# Mutating a minibinder against a COX assembly mitochondrial protein

The target, a COX assembly mitochondrial protein from Kickxellaceae, or possibly one domain of it: MSPEEKERMMTPKPPVDTPQLSPTLQLSSLTRREENAVIELRRKHASARCASALRLFSECSSQYTIGVVWKCREMKEIMNECLRRANTVEDMDRARSIVLSEKLQRLEQTKDKPRTLI

The starting binder, 74 residues long: MKKEGFIYVFSEDSTIQFIIAKNEDGTFNVELSFTFEKKPPEFPKEDGIFFQRFKSKKEAELFAKILAIFFSMQ

Structure prediction before any mutation:
Amino acid sequence: MSPEEKERMMTPKPPVDTPQLSPTLQLSSLTRREENAVIELRRKHASARCASALRLFSECSSQYTIGVVWKCREMKEIMNECLRRANTVEDMDRARSIVLSEKLQRLEQTKDKPRTLI
Amino acid sequence: MKKEGFIYVFSEDSTIQFIIAKNEDGTFNVELSFTFEKKPPEFPKEDGIFFQRFKSKKEAELFAKILAIFFSMQ
């Protein structure tokens, strides 16, 4: 694989820009379940951004059993480097913002329901 | 329907996790432990992302252990 192709495959695709409320003033005070959801979402985002590198490794690994360790070494390196580049503090903050945004939207919908009496 | 799975964690930050899923025909897949909500175009098939299929659970477990060792190597 050429060095230029290798670097291209190691580079995660840009994250999807979702306009989300970023409560910078909030403590990011999420429950333990919600923090687990943040971690899982970051994993999904990283995997999606590195899908080409994941497929490259998957295709190699489907051809070998014991030989995978040495025959797929370059593809593993490429995939791991892409995933490492896609798991930054900014990626975690983006995932956290999405989880918080969905929580706030859900609360806002219930708060906006007319339930007046008086 | 193919709901027997095992999770092996072998990336430094647990970004990739693999499961062993049993197929209806009795074979076993080593697969990515979760699917994308929006499948990337690099994976056009409807099936999840899988790395290899084996006739026995023991073979699938061996392969998953080989991958775990492989990914723990620097």

The site was largely helical. Binder F34 lay against target R43 and S47, and the loop after it covered target A51 and its neighbours. Binder F50, F51 and Q52, on strand 4, ran along the target between F57 and T65, while the binder's helix presented F63, L67, F70 and F71 to a surface including target F57, T65, V68 and K76.

All structures and effects here were predicted, and none was measured. Each variant was compared with the template, the best design up to that point.

## F51D

When F51D was introduced, predicted binding weakened greatly. Binder F51 had rested against target F57 and S58, and the variant could not be placed reliably on the target. Aspartate probably suited this spot poorly because it removed nonpolar surface and put a charge beside an aromatic ring, where shedding water is costly.

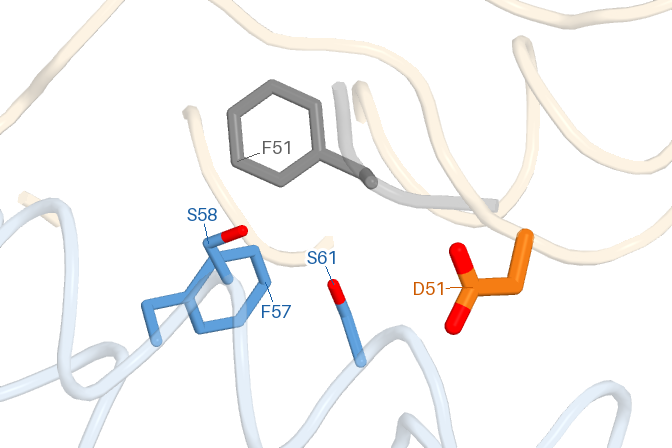
F51D laid onto the template's pose near target F57, S58 and S61, with the old side chain gray, the new one orange and target residues blue. Only one of the repeated predictions is pictured each time, with dashes for its possible hydrogen bonds; some don't hold up in repeat predictions, and the text doesn't count them.

## F50Q and L67P

Computed binding after F50Q and L67P was worse than the template's. Binder F50 had made a backbone hydrogen bond to target S58, and binder L67 had touched target V68. No dependable pose emerged. Glutamine can keep a backbone bond, whereas proline tends to break helices, so L67P was the likelier cause, though it was not tested alone.

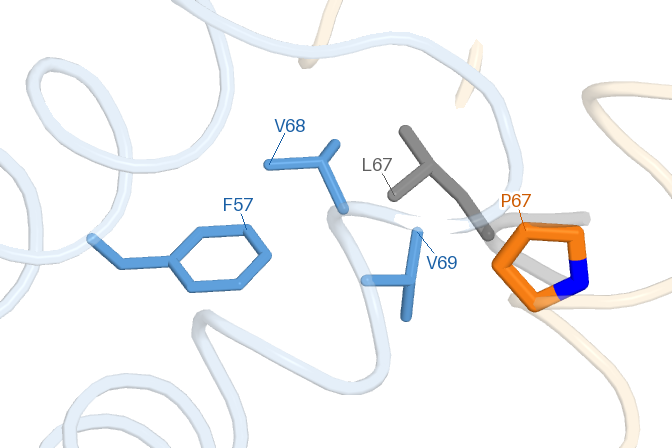
L67P beside target F57, V68 and V69.

## F51W

In the model, F51W rendered the binder less sticky toward the target. Tryptophan kept the aromatic character that had met target F57 and S58, yet the binding geometry became uncertain. Together with F51D, this suggested that the position needed a nonpolar side chain of limited size.

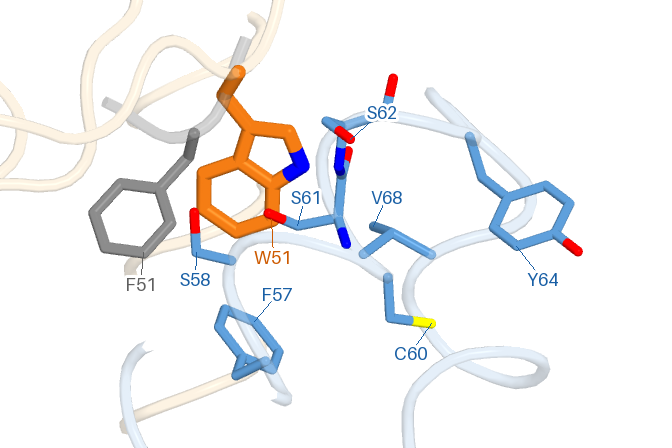
F51W laid onto the template's pose among target F57, S58, S61, S62 and Y64.

## S14W and I66N

S14W with I66N left a much weaker predicted binder. Binder S14, on strand 2, had no lasting target contact, and binder I66, in the helix, only grazed target T65, V68 and V69. These contacts did not explain the loss, and the variant had no clear pose to inspect.

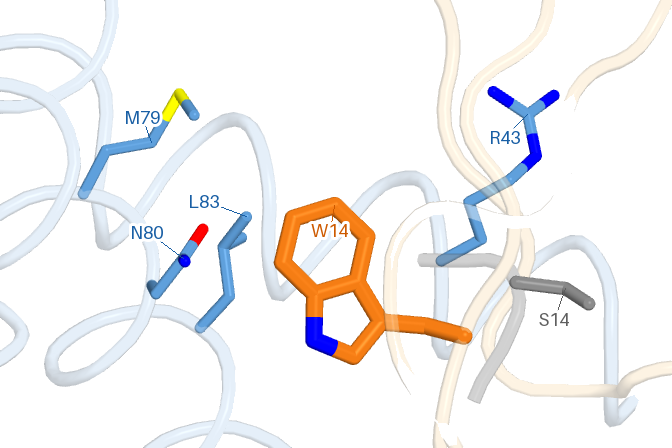
S14W near target R43, M79, N80 and L83.

## F70Y

The computed verdict on F70Y was that binding worsened. Binder F70 had nestled among target F57, V68, V69, C72, R73 and K76. The tyrosine's contacts could not be established, but its added hydroxyl may have been hard to accommodate among closely packed, largely nonpolar groups.

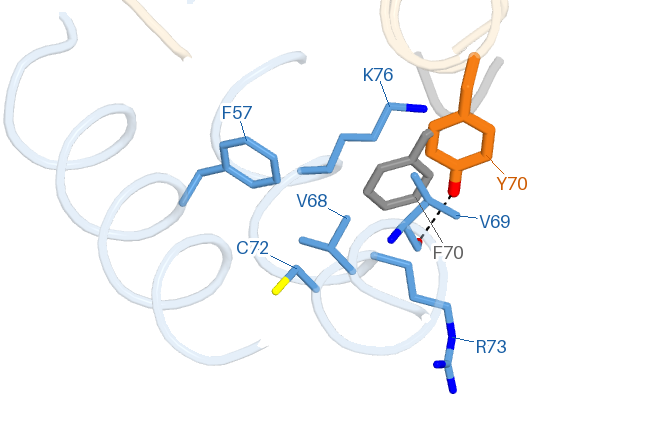
F70Y among target F57, V68, V69, C72, R73 and K76.

## S14K and F34R

When S14K and F34R were introduced, modelled binding fell sharply. Binder F34, on strand 3, had leaned on target R43 and S47, whereas binder S14 had no regular partner. No convincing pose was found. Arginine may have both lost the ring's packing and repelled target R43, although the lysine could also have contributed.

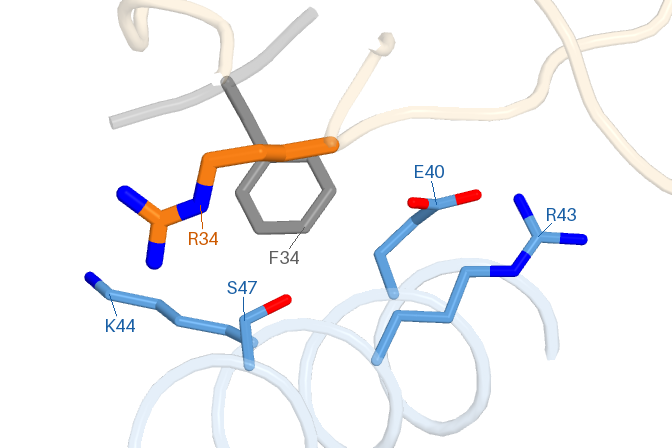
F34R near target E40, R43, K44 and S47.

## F34D and F43L

Predicted binding after F34D and F43L was far worse than the template's. The pair removed binder F34's ring from target R43 and S47, and the ring of binder loop residue F43 from target A51, L54 and R55. Aspartate might in principle pair with target R43, but no reliable pose supported that. Lost packing at either position was a plausible cause.

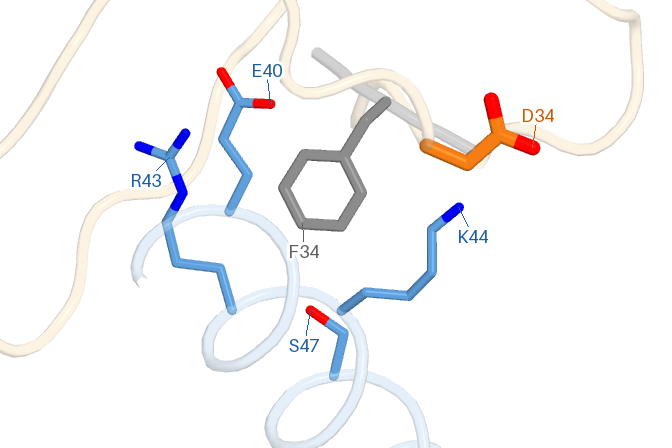
F34D near target E40, R43, K44 and S47.

## Q52L and L67V

Q52L and L67V rendered the binder far less sticky in the prediction. Binder Q52 had formed hydrogen bonds with target T65 and the backbone of target Y64, which a leucine side chain cannot do. Valine, shorter than leucine and less suited to helices, may also have fallen short of target V68. The pose was unresolved, and the effects could not be separated.

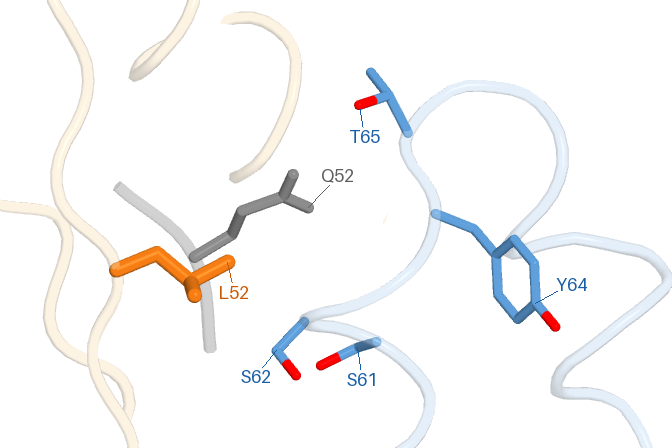
Q52L laid onto the template's pose beside target S61, S62, Y64 and T65.

## D13Y and F34P

D13Y with F34P left a weaker binder in the model. Binder D13, in a loop, had only brushed target R42 and N87. Proline removed the ring that met target R43 and S47 and may have distorted strand 3. Without a trustworthy pose, the tyrosine's part remained unknown.

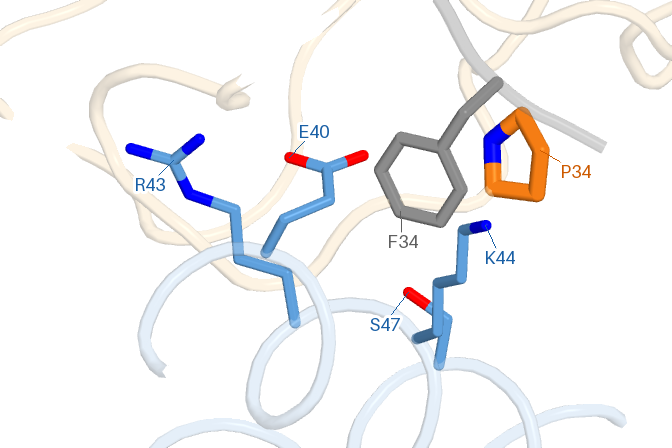
F34P laid onto the template's pose near target E40, R43, K44 and S47.

## S14Q and Q52Y

The predicted verdict on S14Q and Q52Y was that binding worsened greatly. Of the two binder residues, only Q52 had held the target steadily, through Y64 and T65. The variant's placement was uncertain, but a rigid tyrosine may have been unable to reproduce glutamine's hydrogen bonds. A cost from S14Q could not be excluded.

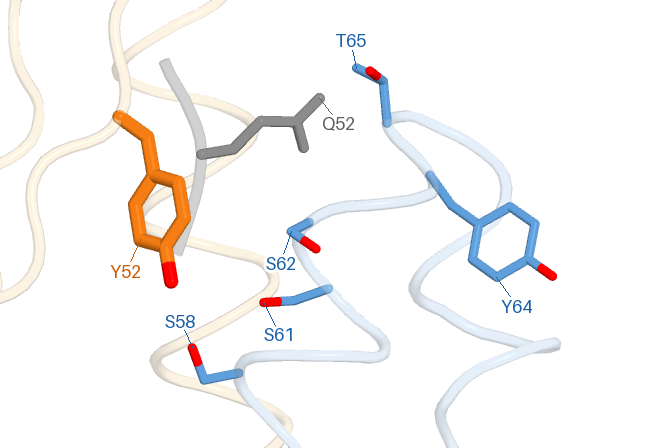
Q52Y laid onto the template's pose near target S58, S61, S62, Y64 and T65.

## F50A and F54Y

When F50A and F54Y were introduced, computed binding weakened. On strand 4, binder F50 had bonded to target S58 through its backbone, which alanine retains, and binder F54 had scarcely reached target T65. No firm pose resulted, and the old contacts offered little explanation.

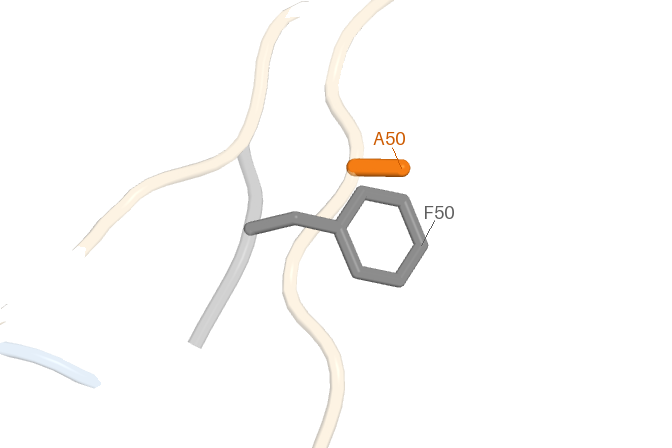
F50A laid onto the template's pose, with no target residue close enough to be drawn.

## D13Q and F34E

Modelled binding after D13Q and F34E was far below the template's. Binder D13 had been peripheral, while F34 had covered target R43 and S47, and the new contacts could not be assigned. Charges of either sign at position 34 had now accompanied large losses, suggesting that nonpolar packing mattered there, although each came with a second mutation.

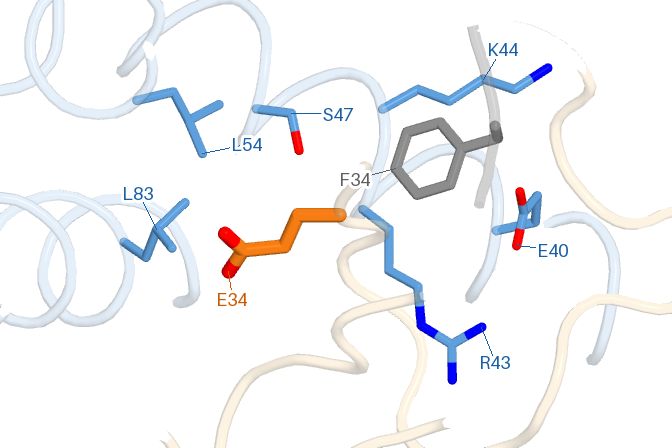
F34E laid onto the template's pose near target R43, K44, S47, L54 and L83.

## S14I

S14I rendered the binder stickier in the prediction. Where serine had made no consistent contact, isoleucine packed against target N80 and L83. Its branched hydrocarbon probably extended the interface by covering the target's leucine. Binder Q52 also gained a hydrogen bond to the backbone of target S62.

Earlier mutations at position 14 had all come in pairs, so they said little about the position itself. This variant replaced the starting design as the template.

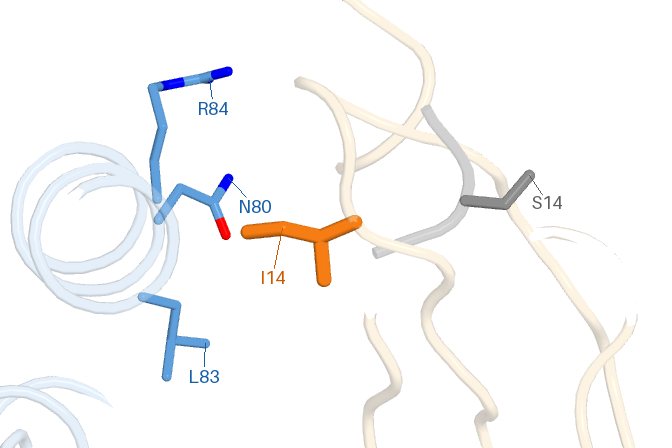
S14I beside target N80, L83 and R84, with the old binder laid onto the new pose.

## F51L and F70L

F51L with F70L left a much stronger predicted binder. In the template, binder F51 had packed only against target F57. Leucine reached target F57, S58 and S61, and its backbone formed a hydrogen bond with that of target S62. Binder L70 kept the ring's packing against target F57, V69, R73 and K76 and added V68, but lost the backbone hydrogen bond to K76.

Elsewhere, binder E46 gained a salt bridge with target R43, binder F63 met target S61, and binder L67 met target F57, while binder Q52 lost its bond to target S62. Smaller side chains that stayed nonpolar may have let the surfaces settle closer, consistent with the losses from F51D, F51W and F70Y. Neither leucine could be credited alone, and both joined S14I in the template.

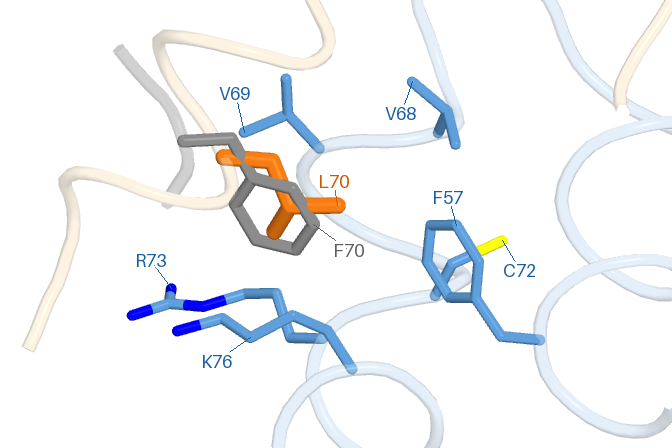
F70L among target F57, V68, V69, C72, R73 and K76.

## F71Y

The modelled verdict on F71Y was that binding worsened. Binder F71, in the helix, had contacted target F57, K76, M79 and N80. Tyrosine kept only K76 and M79, and binder L70 lost touch with target V68. The hydroxyl probably displaced the ring from a snug, mostly nonpolar seat, and the template was retained.

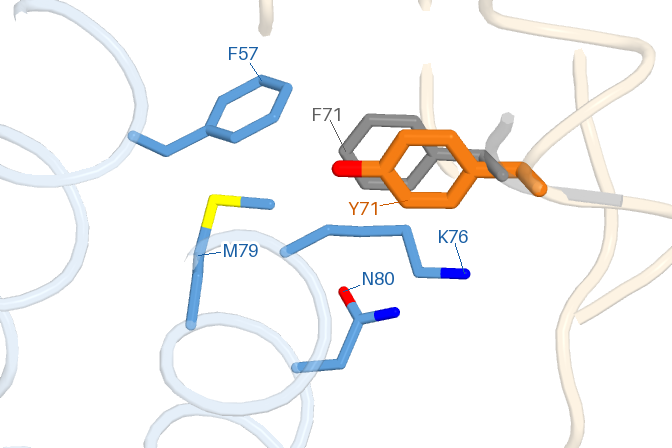
F71Y among target F57, K76, M79 and N80.

## F54Q and F71V

When F54Q and F71V were introduced, predicted binding dropped steeply. Binder position 54 still only skimmed target T65. Valine kept target F57 and M79, lost K76, and met N80 through a backbone hydrogen bond instead of packing.

The pose shifted. Binder L32, F34 and T35 gained contacts with target S58, L54 and K44, respectively, but binder I14 left target N80 and R84, and binder L32 left target M79. Valine was probably too small to replace the ring, though its effect was not isolated.

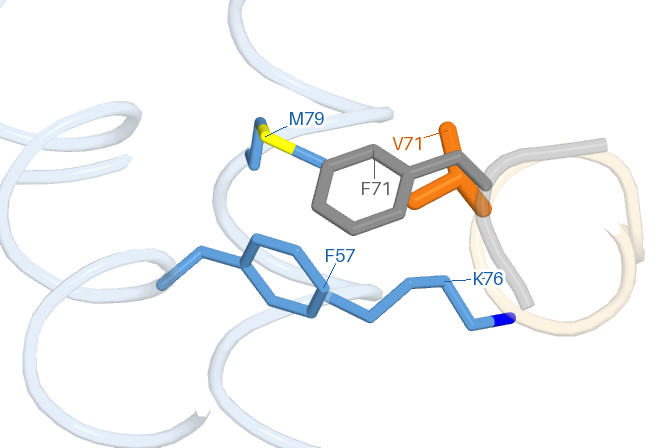
F71V near target F57, K76 and M79, with the old binder laid onto the new pose.

## The final design

The best design carried S14I, F51L and F70L: MKKEGFIYVFSEDITIQFIIAKNEDGTFNVELSFTFEKKPPEFPKEDGIFLQRFKSKKEAELFAKILAILFSMQ

It was predicted to bind far better than the start, with a confidently modelled interface.

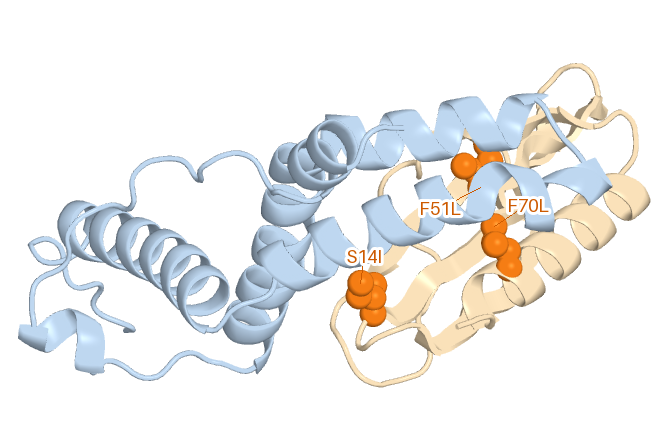
The final complex, with the target pale blue, the binder pale orange and the side chains that differ from the start as orange spheres.

## What this target wanted from a binder

The predictions favored a nonpolar cluster around target F57, supplied by binder L32, L51, L67, L70 and F71. Size mattered within it: leucines at 51 and 70 did best as a pair, whereas 71 did best as phenylalanine. Nearby, binder I14 and F34 provided hydrophobic cover for target L83.

The favored polar contacts included backbone hydrogen bonds from binder positions 50 and 51 to target S58 and S62, a glutamine at 52 bonding to the backbone of target S61 and Y64, and a glutamate at 46 pairing with target R43 and K44.

In the binder, the predictions disfavored aspartate or tryptophan at 51 and tyrosine at 70 or 71. On the weaker evidence of paired mutations, they also argued against charge or proline at 34, replacing glutamine at 52, proline or valine at 67, and valine at 71.